The target is a winged helix-turn-helix transcriptional regulator from Oscillospiraceae.

Target sequence: MSELGDMPRISYPVSTLYRRMQRYLSRKLAEEGLPVEAGQLPALLHTYWHPGITQDGIAAGVGIDKGTAARALARLEELSLICRVPDEVDKRVRRIHLTEQGLAIRQQVMDIYSQMYEILYQGLSQQEIAQAAALLGQLSENMHRHLRDTCRGKRQP

Starting nanobody, numbered sequentially along the chain: QVQLQESGGGLEQAGDSLRLSCAASGLTDSTGSMGWFRQAPGKEREFVAYIYLSVGVAYYTNSVKGRFTISRDNAKNTVYLQMNSLKPEDTAVYYCARVPPEFGYFSENNVQYWGQGTQVTVSS

Modelled complex:
Amino acid sequence: MSELGDMPRISYPVSTLYRRMQRYLSRKLAEEGLPVEAGQLPALLHTYWHPGITQDGIAAGVGIDKGTAARALARLEELSLICRVPDEVDKRVRRIHLTEQGLAIRQQVMDIYSQMYEILYQGLSQQEIAQAAALLGQLSENMHRHLRDTCRGKRQP
Amino acid sequence: QVQLQESGGGLEQAGDSLRLSCAASGLTDSTGSMGWFRQAPGKEREFVAYIYLSVGVAYYTNSVKGRFTISRDNAKNTVYLQMNSLKPEDTAVYYCARVPPEFGYFSENNVQYWGQGTQVTVSS
């Protein structure tokens, strides 16, 4: 029974917003002469806020699978913005550190995001912005929990 | 370097109240969010409550709505969790956490700083 009825669907607004943000970021990165691609920015941001984060930590924080995270980090490493170092205790674990070059562009990256949010938040109050962030977070966590629970139940004889 | 220090945990009777504090030393702004997770024995850590520091808007897990109140004092870089009408199922180690503004919402995977935890025990 498709009894969602007249309830607004959010998947299209979410995906459209994401694509428009990616277009803005790509344009600004090119204008600033930065070699990083917009798709790699989430992994780079997590490294700025979590120096020494594991590769699995990047995947979890960004909400992407481990293979996708590995490819994004490999691209950032090719650009000499990060380096991946084996953990001292468990050599199978890779920890992500910023290079001098990665640190040197941090402020430009943060400024690009600040400019984007100034545009995005036009006409919204601080309370509306907080509500939007919290609601999107709840929706994301609902989906994450479902995917995690399904994964735990996928082991089949 | 930022450090989160919880205080105020202890042993209480069901129906009583308790106030937790989390002081953030080294934090130089009132951006992002701070809040609490808890972990009961044998269970996964779960979200309890958080507050956006700049605007003071708070959010709660369903099981604590109406009983717990989170607040902040930005001048002291401290958040508080007032826990009223305590139940035995509130027994857990309570962890203070901070999430930077770039991540938008309070999620375990986005926590930048963790406290060491404070024990809350509620007996019937």

All structures and binding effects described here come from computation, and none has been measured.

What happens if the binder's G104, a CDR3 glycine that only grazes the target's A133, becomes leucine? G104L is predicted to be strongly deleterious, and the starting design remains the template on which mutations are made. No reliable binding arrangement emerges. The loop may need glycine's flexibility or small size here, though there are no contacts to check that against.

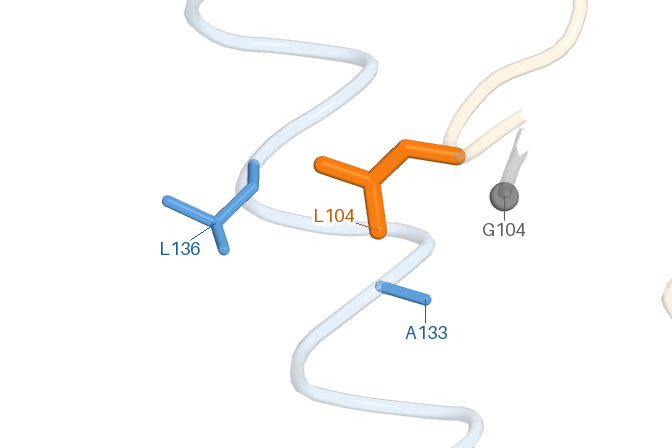
G104L is shown near the target's A133 and L136, with the old side chain in gray, the new one in orange and target residues in blue. Dashes in these pictures mark polar contacts in a single prediction; a bond that most other predictions lack is treated as absent in the text.

Can glutamate stand in for the binder's Y59, a CDR2 tyrosine resting on the target's A134? The prediction for Y59E is strongly deleterious, and the nanobody cannot be placed with confidence. Alanine offers only a methyl group, so a plausible reading is that it suits an aromatic ring better than a charge that needs water or a polar partner.

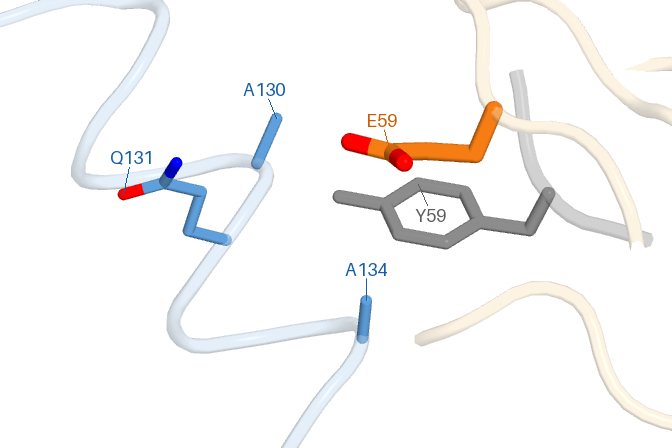
Y59E is shown with the target's A130, Q131 and A134.

How does V55N fare, given that this CDR2 valine lies against the target's Q126? It is predicted to be highly deleterious, with no dependable model of the complex. Two amides could in principle hydrogen bond, but valine may be supplying a compact nonpolar surface that asparagine lacks.

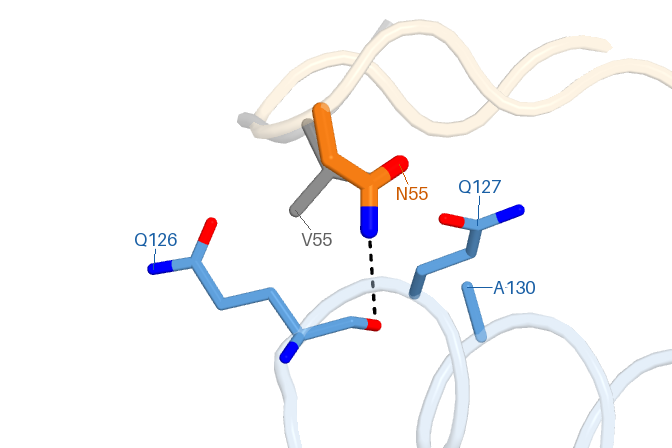
V55N is shown beside the target's Q126, Q127 and A130.

What if V55G removes that side chain from the target's Q126 altogether? This too is predicted to be strongly deleterious. The glycine hardly reaches Q126, and a new contact elsewhere, between the binder's E102 and the target's M110, does not compensate. Lost packing and a looser CDR2 are both possible causes.

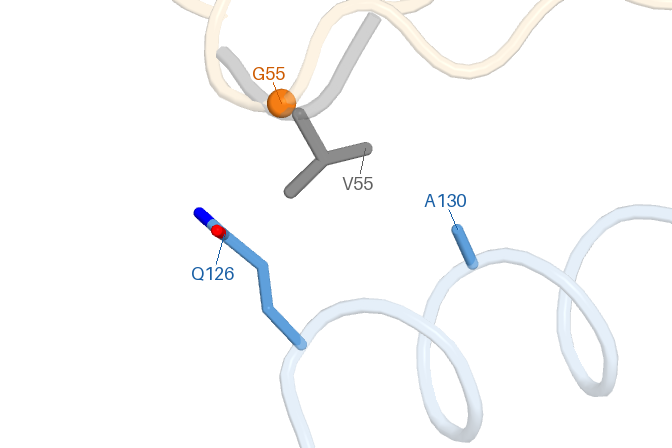
V55G is shown with the target's Q126 and A130.

The binder's Y105, in CDR3, lies over the target's G137, so what does the smaller ring of Y105H do? The mutation is predicted to be deleterious. Histidine keeps the contact and even adds a hydrogen bond to the backbone of G137. Glycine leaves a helix surface exposed, and tyrosine's broader ring may cover it better. An extra hydrogen bond need not mean a better design.

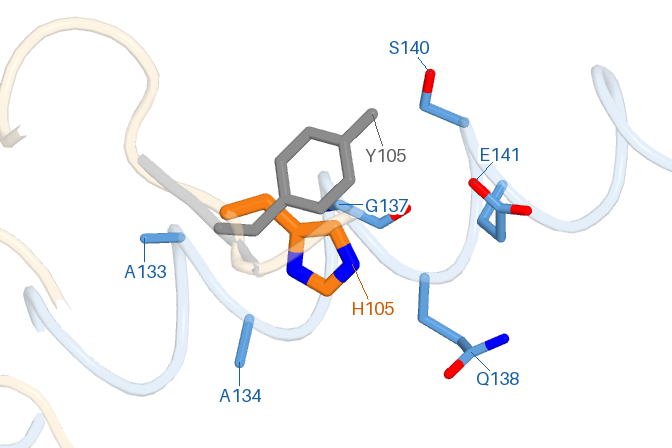
Y105H is shown against the target helix around G137 and E141.

Would lysine serve in place of the binder's Y52, the CDR2 ring sitting on the target's A130? Y52K is predicted to be severely deleterious, and no convincing complex forms in the model. Lysine has a long hydrocarbon stem, but it is flexible and ends in a charge, probably a poor match for this alanine-rich stretch of helix.

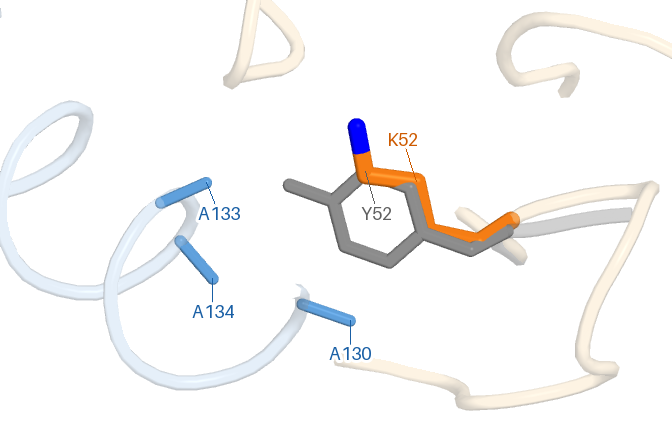
Y52K is shown with the target's A130, A133 and A134.

And if Y52N replaces the same ring on the target's A130 with a short, uncharged amide? The predicted effect is again strongly deleterious. Asparagine makes no lasting contact with the target. Charge is therefore unlikely to be the whole problem with lysine, since both substitutions give up the ring's reach and flat surface.

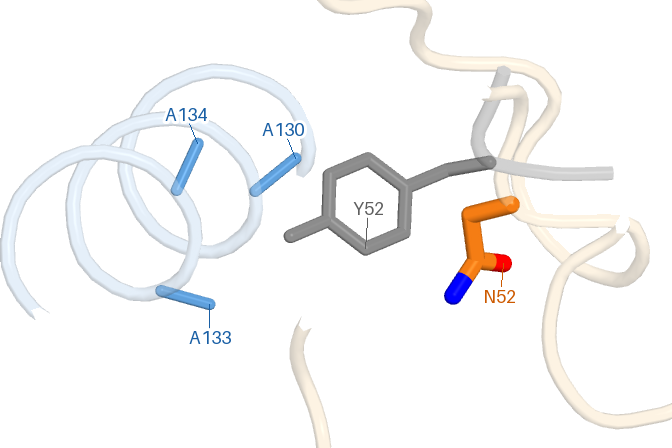
Y52N is shown opposite the target's A130, A133 and A134.

What does N109D change, where the CDR3 asparagine touches the target's A60? It is predicted to be neutral, and the template stays as it is. Aspartate has nearly the same shape and keeps the same contact, which suggests that the amide is doing no specific polar work.

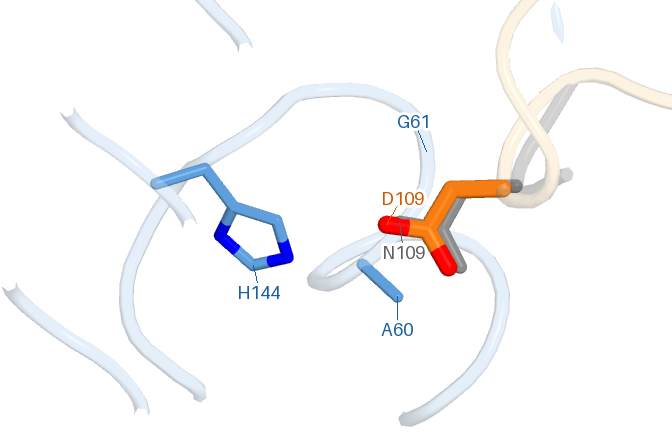
N109D is shown near the target's A60, G61 and H144.

Next door, the binder's N110 only brushes the target's H46, H50 and G61; what comes of N110Y? This mutation is predicted to be beneficial, and the design becomes the template. Tyrosine settles against H46 and G61, while its backbone hydrogen bonds to H50. Elsewhere, the binder's Y105 gains a hydrogen bond to the target's E141. The larger ring probably fills space that asparagine left open and may steady the whole loop.

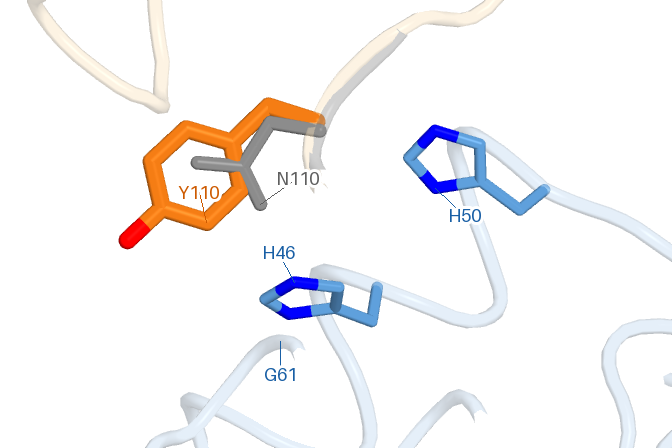
N110Y is shown among the target's H46, H50 and G61.

Now that the binder's Y105 touches the target's G137 and E141 and hydrogen bonds to the latter, how does Y105N perform? The prediction is deleterious. Asparagine retains only the G137 contact, and the binder's S107 also loses its hydrogen bond to E141. As with histidine, a smaller side chain seems to cover this stretch of helix less well.

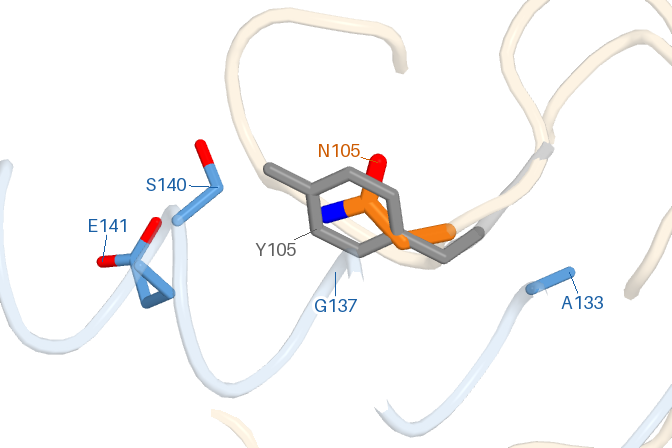
Y105N is shown with the target's A133, G137, S140 and E141.

What about three mutations at once, V57E/F103R/Y110W? In the template, V57 of CDR2 rests on the target's A130, F103 of CDR3 contacts its L45, H46, W49 and H50, and Y110 lies against its H46 and G61 with a backbone bond to H50. The combination is predicted to be strongly deleterious and yields no trustworthy arrangement. Two charges replace nonpolar side chains at the interface, and tryptophan may be too bulky, but the blame cannot be assigned to any one of them.

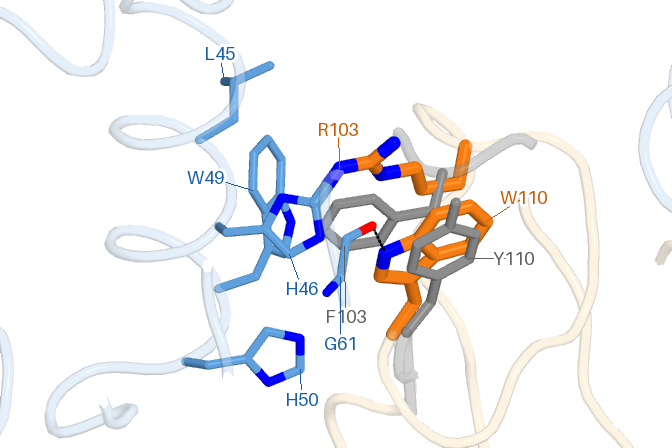
F103R and Y110W are shown with the target's L45, H46, W49, H50 and G61.

Does length matter for the binder's E102, which touches the target's L45, W49 and M110 and hydrogen bonds to W49? Shortening it by one carbon, E102D, is predicted to be neutral, so the template keeps glutamate. Aspartate gives up M110 but holds the other contacts and the hydrogen bond. Reaching M110 apparently adds little for an acidic side chain.

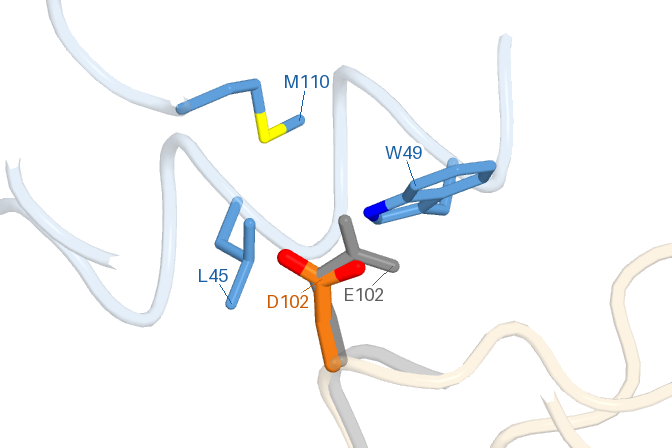
E102D is shown beside the target's L45, W49 and M110.

What if the binder's N109, still against the target's A60, turns nonpolar through N109L? The result is predicted to be beneficial, and leucine joins Y110 in the template. Its partner is still A60, so the contacts alone do not explain the gain. Leucine probably makes a better hydrophobic match to alanine's methyl group than either asparagine or aspartate.

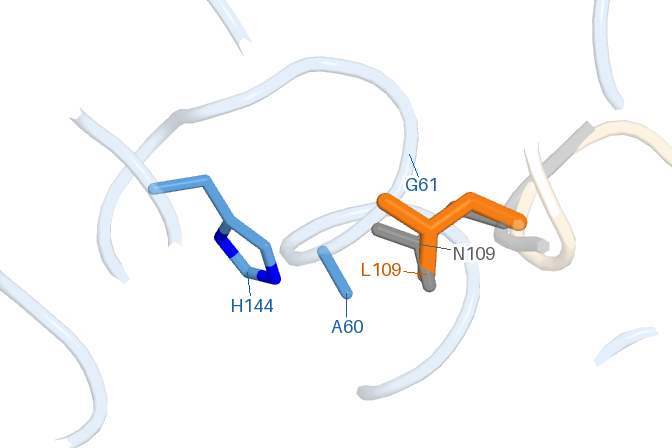
N109L is shown near the target's A60, G61 and H144.

How does a large ring behave in place of the binder's V55, on the target's Q126? V55Y is predicted to be deleterious. Despite its size, tyrosine only skims Q126 and A130. With asparagine, glycine and tyrosine all falling short, the position appears to favor valine's compact, branched, nonpolar shape.

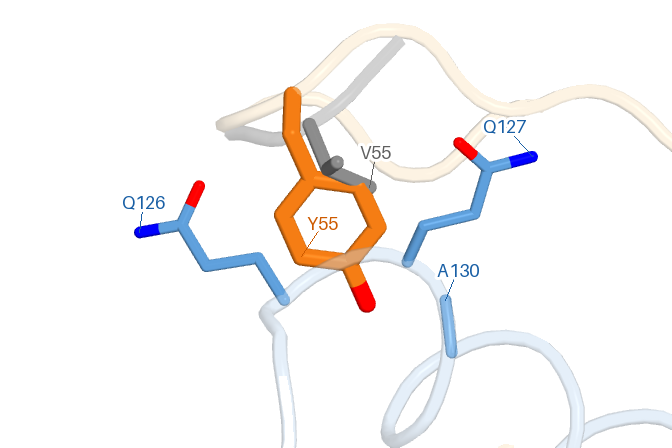
V55Y is shown with the target's Q126, Q127 and A130.

In the current template the binder's Y52 lies on the target's A130 and hydrogen bonds to the backbone of A134, so where does Y52V leave things? Its predicted effect is deleterious. Valine has no hydroxyl for that bond and makes only faint contact with A130. Nonpolar character alone seems insufficient, and all three replacements point to a need for tyrosine's size and shape.

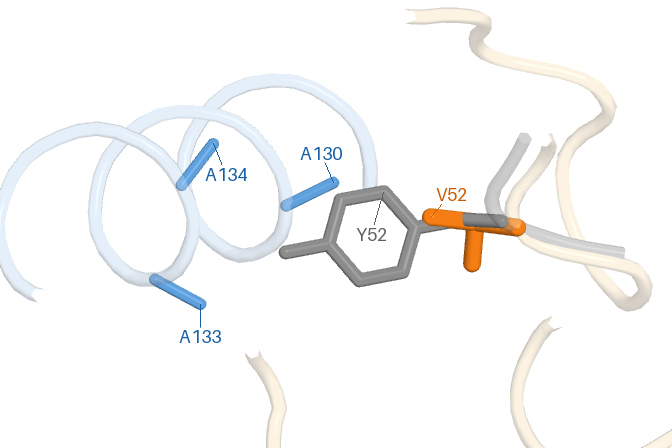
Y52V is shown opposite the target's A130, A133 and A134.

What follows from E102F/G104M/L109T, all in CDR3? Beforehand, E102 contacts the target's L45, W49 and M110 and hydrogen bonds to W49, G104 grazes its A133, and L109 rests on its A60. Together the mutations are predicted to be strongly deleterious. F102 scarcely meets W49, T109 only brushes A60 and G61, and M104 now lies against H46 and W49.

The binder's F103 shifts from the target's H46 and H50 toward L45 and M110. The binder's Y110 loses its backbone bond to H50, while its Y59 picks up the target's Q131. The loop seems to rearrange, perhaps because methionine takes space that F103 had used. That would fit the G104L result, but this design isolates none of its mutations.

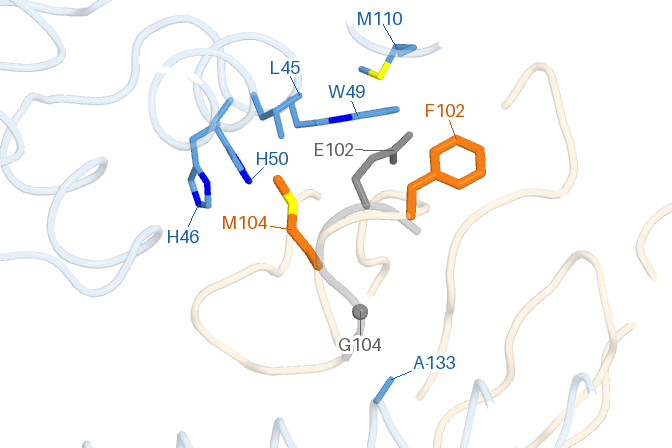
E102F and G104M are shown with the target's L45, H46, W49, H50, M110 and A133.

And what of S33T/V57L/E102F, which spans all three CDRs? The binder's S33 has no regular contact with the target, its V57 sits on the target's A130, and its E102 meets L45, W49 and M110, with the hydrogen bond to W49. This design is predicted to be beneficial and becomes the template. T33 stays out of contact, L57 reaches both A130 and Q131, and F102 nestles against the target's L45, W49 and Y113. The binder's Y52 also gains packing against A134.

An aromatic ring among leucine, tryptophan and tyrosine could plausibly repay the lost hydrogen bond, and leucine covers more helix than valine. Still, the credit belongs to the three mutations together. E102F appears in both a deleterious and a beneficial design, so its company evidently matters.

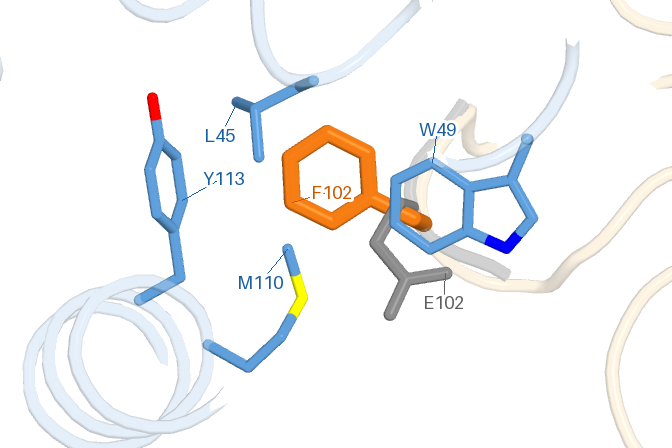
E102F is shown among the target's L45, W49, M110 and Y113.

The best design overall carries S33T/V57L/E102F/N109L/N110Y. It is predicted to be a large improvement on the starting nanobody, and its interface is modelled with confidence.

Final sequence: QVQLQESGGGLEQAGDSLRLSCAASGLTDSTGTMGWFRQAPGKEREFVAYIYLSVGLAYYTNSVKGRFTISRDNAKNTVYLQMNSLKPEDTAVYYCARVPPFFGYFSELYVQYWGQGTQVTVSS

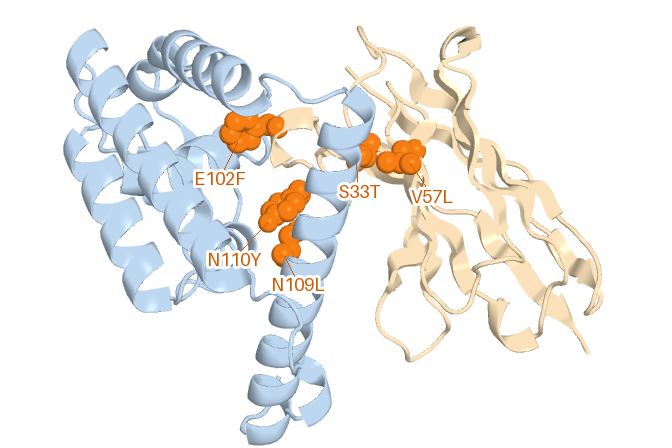
The whole final complex is shown with the target in pale blue, the binder in pale orange and the side chains that differ from the start as orange spheres.

So what does this target want from a binder? The predictions favor mostly aromatic and nonpolar coverage of two regions. Around the target's L45, H46, W49 and H50, CDR3 supplies P100, F102 and F103, with F102 also reaching the target's Y113, although that ring is supported only as part of a combination. The clearest single gains are a tyrosine at binder position 110, against the target's H46 and G61, and a leucine at 109, which in the final model touches its A60, G61 and H144. The backbones of the binder's Y110 and V111 hydrogen bond to the target's H50, and Y110 also bonds to the backbone of G61.

Along the target helix from Q126 to E141, the predictions favor tyrosines at binder positions 52, 59 and 105, lying over the small side chains of A130 and A134 and the bare surface at G137. A compact valine at binder position 55 suits the target's Q126, a nonpolar residue at 57 covers its A130, and the binder's S107 hydrogen bonds to its E141.

The predictions argue against shrinking those tyrosines, putting charges against the helix's alanines, trading the binder's V55 for something polar, tiny or bulky, and placing a large side chain at its G104. Here, a side chain that fits the surface appears to count for more than an added hydrogen bond.